User: How does a small protein grip a surface where charged side chains sit among greasy ones? My target is a nitroreductase family deazaflavin-dependent oxidoreductase from the Asgard group, and my binder has 63 residues.

Target: MVSEESNQETQDDLPRPGSALYKLRDSDEEKRKKAIKKYKRLNKYLILPLYRIGLLPLIGFGRIFLILKTKGRKTGKRRRTPLEYHRINDVIHIFSGRGEEADWLKNIKANPDEISVRHGFHWYPITAEFVENSSEKEEIYKWYVTEHKSSAKMLFGWDPKRDDPETTDFSQLINMVPIIRLYRKSD

Starting binder: MSEEEKKEEEKKDAPIITMVAIVALIIFLSSGGSFDEESIEAAVSEALFIMEQFDLQVVDEEQ

A model of the two together, with the target as the first chain:
């Protein structure tokens, strides 16, 4: 049985109250109808126009995230997890934002031969390699804040207007966030 | 992959892709982000981070 002590509400259930997705699933019929109407208006007046001018391809459909597919360590069932990825020196890297607690990370460790990805419109098996060297992780974080400033600011508050990659202390991130390299298998 | 296998994978992948897109769009519009690639990427990164915090994933019903 898994419990999230850092989240004292319905931590495993998404969407959460107050979110757009929760409002669409709300069992209160009047709230659900209102949410569906808002979603239809959003789709008509915002999402479809953004799609037509090409914004939706930029949401990371194969450029920012992939779908990692693992074998569940307890159930044996296939699990699909969307994860941000970065190509560093032509190798795909993913980060565990939940540290060692992430289900996908535990599944990789338990079933290392049962991993595949969807990357854009390409589906292929992979081998996972953990980045263990702290100096190597530090160089990866230096790269990340240089190449993805807005994400770095949003994710952990690194601000290019105040911070310098060469003087930043990445030790807490290095200790908390596993980094995994993904290599395409020849099969 | 056979064409049939690709169609099946797309059906199973589609809910996840749609959810990422919806959450990212909401974040982007709520943040007042500018219409540039870096701002859009940040919104997608935040959406993925949030979804990961709640272990949002799709489990295949049949193996």
């Amino acid at each position: 049985m898994v419990s999230e002590e850092s989240n004292q509400e319905t931590q495993d259930d998404l969407p959460r109250p107050g979110s757009a997705l929760y409002k669409l699933r709300d069992s209160d019929e009047e709230k659900r109808k209102k949410a569906i109407k808002k979603y239809k208006r959003l789709n008509k007046y915002l999402i479809l126009p953004l799609y037509r001018i090409g914004l939706l391809p930029l949401i990371g459909f194969g450029r920012i995230f992939l779908i990692l597919k693992t074998k569940g360590r307890k159930t044996g069932k296939r699990r699909r997890t969307p994860l941000e990825y970065h190509r560093i020196n032509d190798v795909i890297h993913i980060f565990s934002g939940r540290g060692e607690e992430a289900d996908w990370l535990k599944n990789i460790k338990a079933n290392p031969d049962e991993i595949s990805v969807r990357h854009g419109f390409h589906w292929y098996p992979i081998t996972a390699e953990f980045v263990e060297n702290s100096s190597e992780k530090e160089e990866i974080y230096k790269w990340y804040v240089t190449e993805h400033k807005s994400s770095a600011k949003m994710l952990f508050g690194w601000d290019p207007k105040r911070d310098d990659p060469e003087t930043t202390d990445f030790s807490q991130l290095i200790n908390m966030v596993p980094i995994i390299r993904l290599y395409r298998k020849s099969d | 992959m056979s064409e049939e296998e690709k169609k099946e994978e797309e059906k199973k992948d589609a809910p996840i892709i749609t959810m990422v897109a919806i959450v990212a769009l909401i974040i982007f519009l709520s943040s007042g982000g500018s219409f540039d690639e870096e701002s859009i990427e940040a919104a997608v990164s935040e959406a993925l981070f949030i979804m990961e915090q709640f272990d949002l994933q799709v489990v295949d019903e049949e193996q």

Model: It has to cover nonpolar patches while finding partners for the polar groups it buries. All structures and outcomes here are computed, not measured. Each variant is built on the best design so far and compared with it, and mutated positions always belong to the binder.

User: What is the expected effect of E to S at position 9, F to L at 54, D to G at 55 and Q to E at 57?

Model: They are expected to diminish binding. Position 9 trades salt bridges with target K69, R78 and R80 for a hydrogen bond to W123, and G55 loses target R98. New contacts from L54 to target Y39 and E57 to target R79 apparently don't compensate.

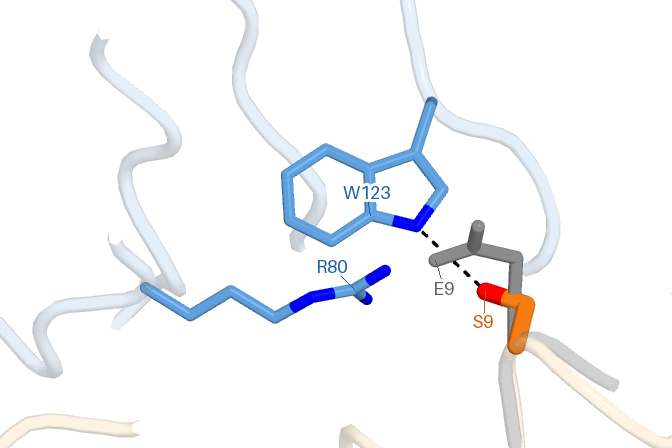
E to S at position 9 near target R80 and W123, old binder overlaid on the new pose, with old side chains gray, new ones orange and target residues blue. The close-ups each come from a single predicted structure, whose polar contacts are dashed; the discussion ignores those that don't recur across predictions.

User: Should I worry about E to K at position 9 with E to R at 52?

Model: Yes, binding is predicted to worsen greatly, and no reliable pose emerges. K9 would bring positive charge to the target's basic cluster, while R52 replaces a glutamate that hydrogen-bonds to target W104 and the G97 backbone. Either could be responsible.

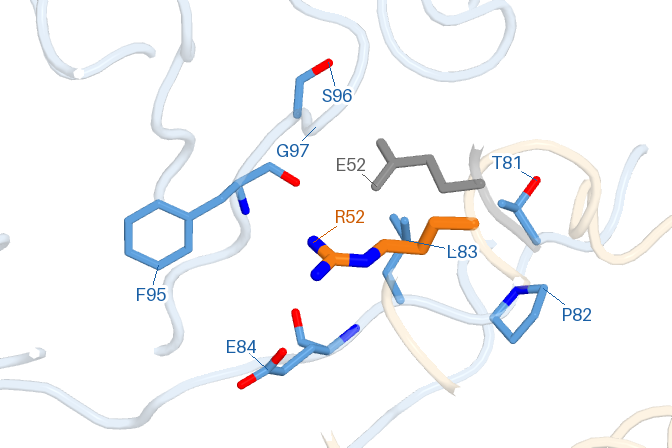
E to R at position 52, overlaid on the earlier pose, near target E84, F95, S96 and G97.

User: Is binding impaired by K to E at position 6, V to S at 20, E to D at 41 and E to D at 52?

Model: Yes, it is predicted to be impaired. E6 leaves target W123, and S20 puts a hydroxyl against target F61 and F65 while losing P82. D52 keeps its hydrogen bonds and D41 gains a salt bridge with target R63, so poorer nonpolar packing may be the cost.

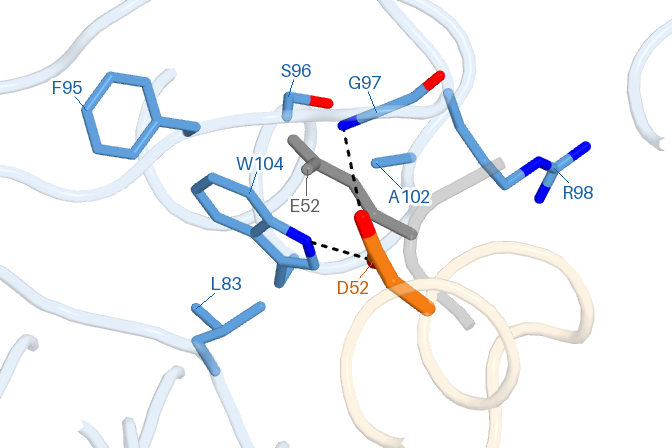
E to D at position 52, near target G97, R98 and W104.

User: Does K to E at position 12 with V to G at 59 improve on the best design so far?

Model: No, predicted binding declines sharply, leaving no trustworthy pose. An acid should suit nearby target R80, so suspicion falls on glycine, which removes valine's packing against target K77 and R79 and may loosen the binder's tail.

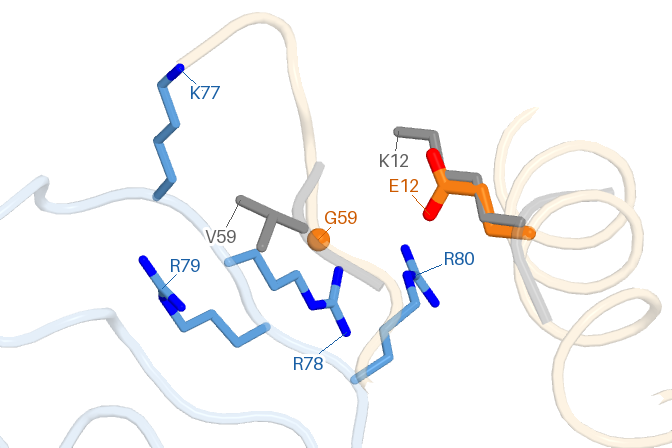
K to E at position 12 and V to G at 59, overlaid on the earlier pose, near target K77, R78, R79 and R80.

User: What should I expect from A to L at position 21, S to L at 45, F to I at 49 and V to N at 59?

Model: Weaker predicted binding, with a shifted pose. L21 and I49 add nonpolar contacts, but L45 cannot make serine's hydrogen bonds to target E84 and S151. N59 lets go of the target, and binder E52 loses its bond to target W104.

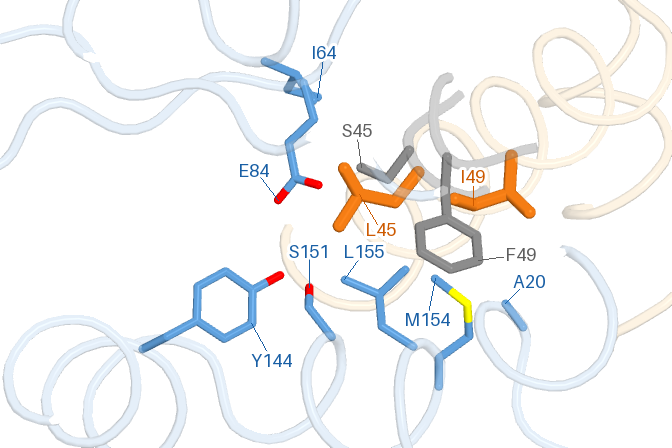
S to L at position 45 and F to I at 49, near target A20, E84, S151 and L155.

User: Could E to S at position 9 with K to Y at 12 wreck binding?

Model: No, the prediction is that they enhance it, and both carry forward. In the first helix, Y12 packs against target R80 without lysine's like charge, plausibly relieving repulsion. S9 gives up its salt bridges but hydrogen-bonds to target R118, while binder E8 now pairs with R80.

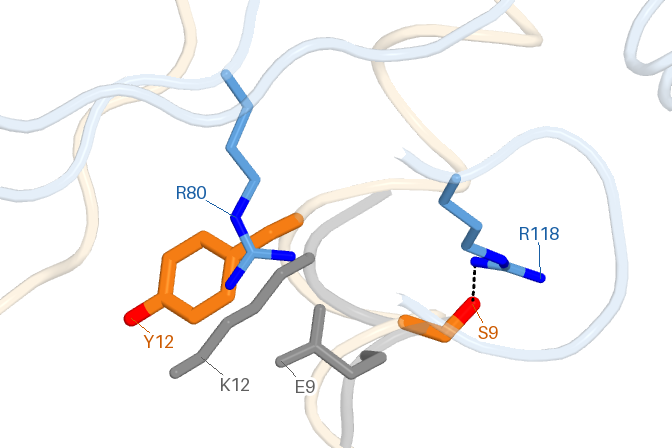
E to S at position 9 and K to Y at 12, old binder overlaid on the new pose, near target R80 and R118.

User: Does binding suffer from M to R at position 19 with A to I at 42?

Model: Yes, it is predicted to suffer. Position 19 goes from grazing target I47 to resting on Y39, and I42 adds target M154 to its S150 contact. Binder F49 loses target G97, but the contacts don't clearly explain the decline.

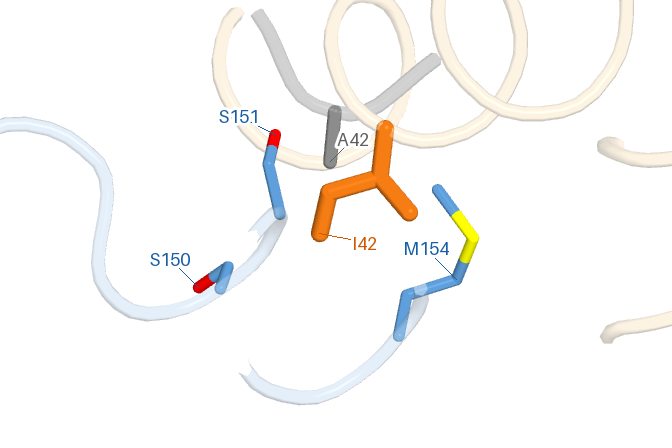
A to I at position 42, near target S150, S151 and M154.

User: Is binding improved by Y to N at position 12 with F to L at 49?

Model: No, predicted binding falls steeply. N12 swaps ring packing on target R80 for a backbone hydrogen bond, and binder E8 and S9 lose their arginine partners. L49 keeps target A20, L21 and L24 but loses G97 and L155. The pair doesn't isolate a cause.

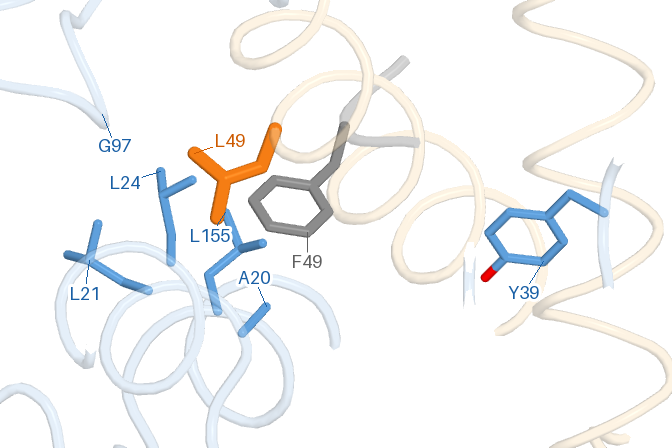
F to L at position 49, near target A20, L21, L24, G97 and L155.

User: What is expected of I to A at position 16, I to M at 22, V to A at 59 and E to Q at 62?

Model: Greatly diminished binding is expected, with no dependable pose. I16 sat against target I67, R80 and P82, and V59 against K77 and R79, so alanines may leave gaps. Before mutation, position 22 touched target L50 and L56, while 62 hardly reached the target.

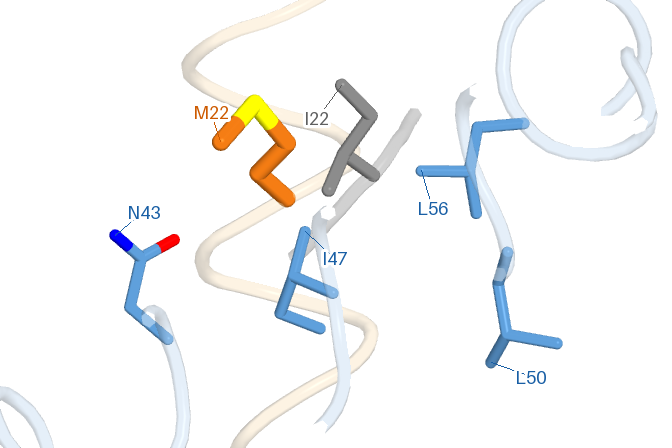
I to M at position 22, near target N43, I47, L50 and L56.

User: Should E to D at position 8 with I to T at 22 concern me?

Model: No, modelled binding strengthens, and both are kept. D8 retains the salt bridge with target R80. T22 leaves target L50 and L56 for Y39, L42, N43 and I47, hydrogen-bonding to N43, as binder T18 now does too. Threonine's hydroxyl and methyl seem suited to an amide among nonpolar neighbors.

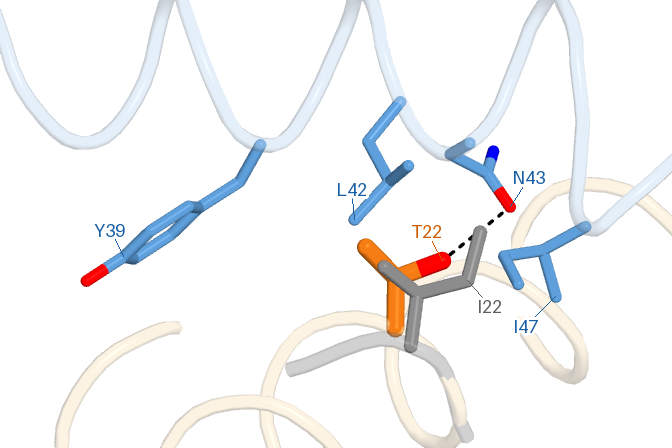
I to T at position 22, old binder overlaid on the new pose, near target Y39, L42, N43 and I47.

User: Is binding impaired by T to S at position 18, F to L at 49, Q to F at 53 and L to M at 56?

Model: Not at all; it is predicted to be enhanced, making this the best design so far. In the second helix, F53 spreads across target L21, L24, R25, G97 and R98, whereas glutamine packed only against L24. It may cover space that the smaller L49 vacates near G97. S18 keeps the bond to target N43, and M56 adds target Y39 to I36. No single mutation can claim the gain.

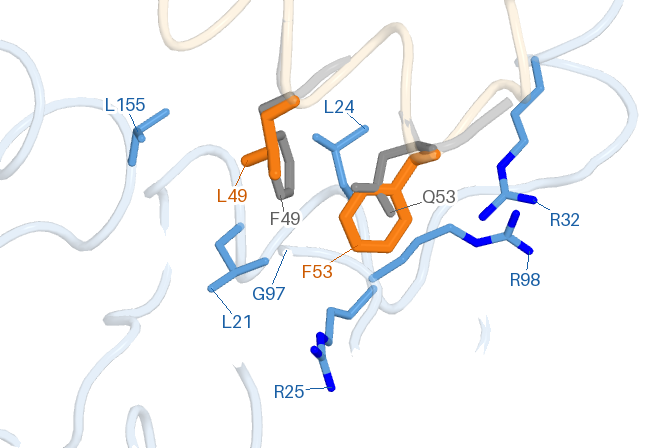
F to L at position 49 and Q to F at 53, near target L21, L24, R25, G97 and L155.

User: Does Y to N at position 12 with P to R at 15 beat that design?

Model: No, computed binding declines. Proline's packing against target L48 disappears, and arginine finds no steady partner. N12 still touches target R80, but binder D8 loses its salt bridge there, echoing the earlier N12 variant.

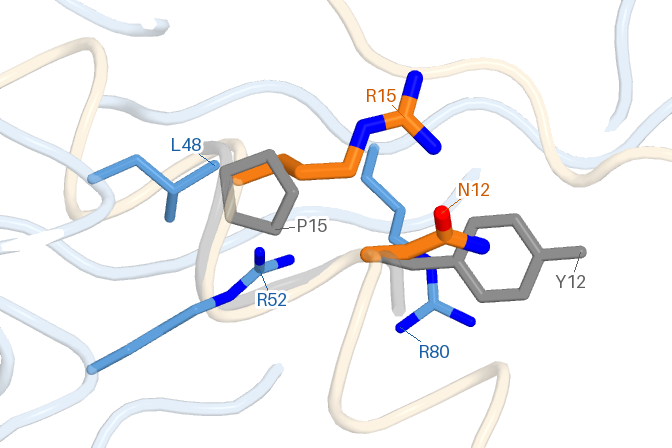
P to R at position 15 and Y to N at 12, near target L48, R52 and R80.

User: What effect should D to F at position 8, A to L at 14, A to G at 21 and S to E at 45 have?

Model: They are expected to diminish binding greatly. F8 abandons target R80, G21 loses target I59, and L14 stays on target Y51. E45 still bonds to target S151, but sets a negative charge beside target E84, serine's former partner, probably causing repulsion.

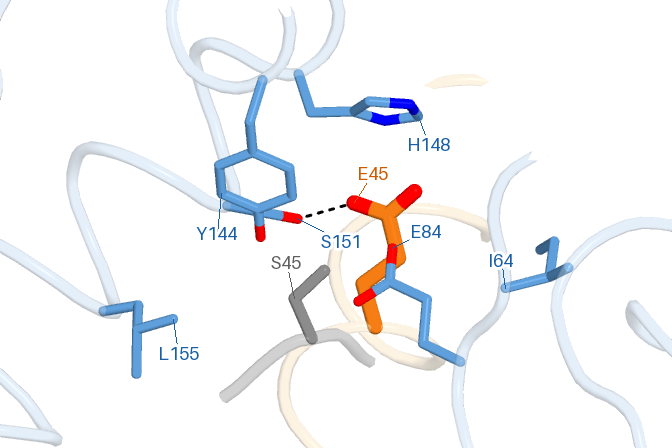
S to E at position 45, near target E84, S151 and L155.

User: Should I worry about E to I at position 5, I to S at 16, V to T at 58 and V to L at 59?

Model: Yes, predicted binding is far worse. I5 loses the hydrogen bond to target H122, and S16 only brushes the patch isoleucine covered. In the tail, position 58 loses its backbone pairing with target R80, and L59 also comes away.

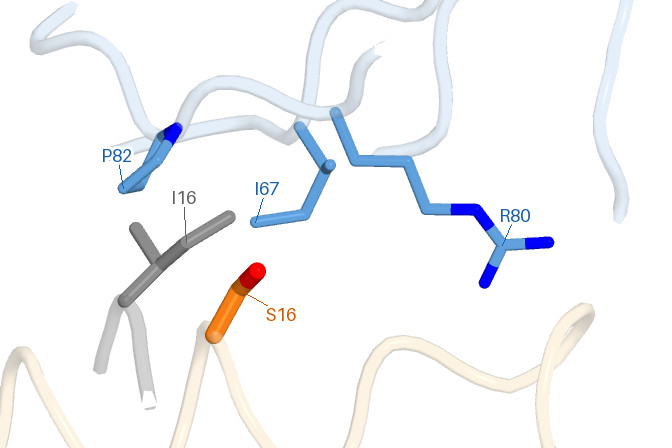
I to S at position 16, near target I67, R80 and P82.

User: Is binding hurt by F to Y at position 54 with E to K at 62?

Model: No, it is predicted to stay about the same, so neither is adopted. Y54 keeps target R32, I36 and Y39 and adds L24 and A35, while K62 loses target K77. These changes may be minor or may cancel.

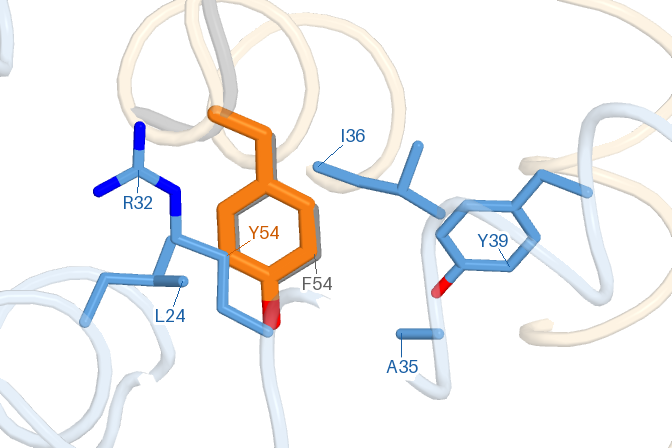
F to Y at position 54, near target L24, R32, A35, I36 and Y39.

User: Does K to H at position 11 with E to A at 52 improve binding?

Model: No, predicted binding drops sharply. Position 11 has no steady contact either way. A52 forfeits hydrogen bonds to target S96, W104 and the G97 backbone and merely grazes L83, making it the likelier cause.

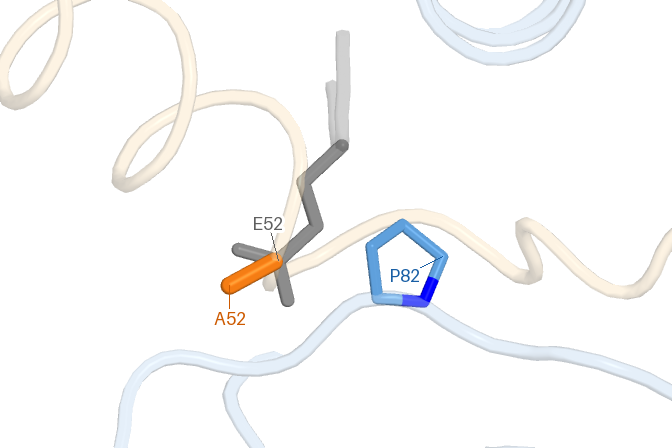
E to A at position 52, old binder overlaid on the new pose, near target P82.

User: Which design is best overall?

Model: The one carrying D8, S9, Y12, S18, T22, L49, F53 and M56. Its modelled interface is confident, and it is predicted to bind far better than the start.

Final binder: MSEEEKKDSEKYDAPIISMVATVALIIFLSSGGSFDEESIEAAVSEALLIMEFFDMQVVDEEQ

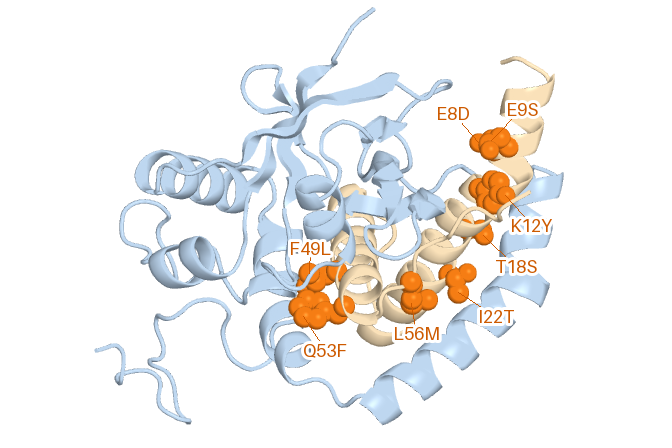
The whole final complex, target pale blue and binder pale orange, with side chains that differ from the start as orange spheres.

User: What does this target want from a binder?

Model: Around target R80, the predictions favor acids at binder positions 8, 13 and 60, tyrosine at 12, and a tail whose backbone pairs with the target, with valines at 58 and 59. They favor nonpolar side chains at 16, 17 and 20 over target F65, I67 and P82, and L49 with F53 against target L21 and L24. Polar partners suit the rest: small hydroxyls at 18 and 22 for target N43, serine at 45 for target E84 and S151, and glutamate at 52 for target S96, G97 and W104.

The predictions disfavor variants that shrink I16, replace V59 or E52, or put like charges together, though these changes always came alongside other mutations.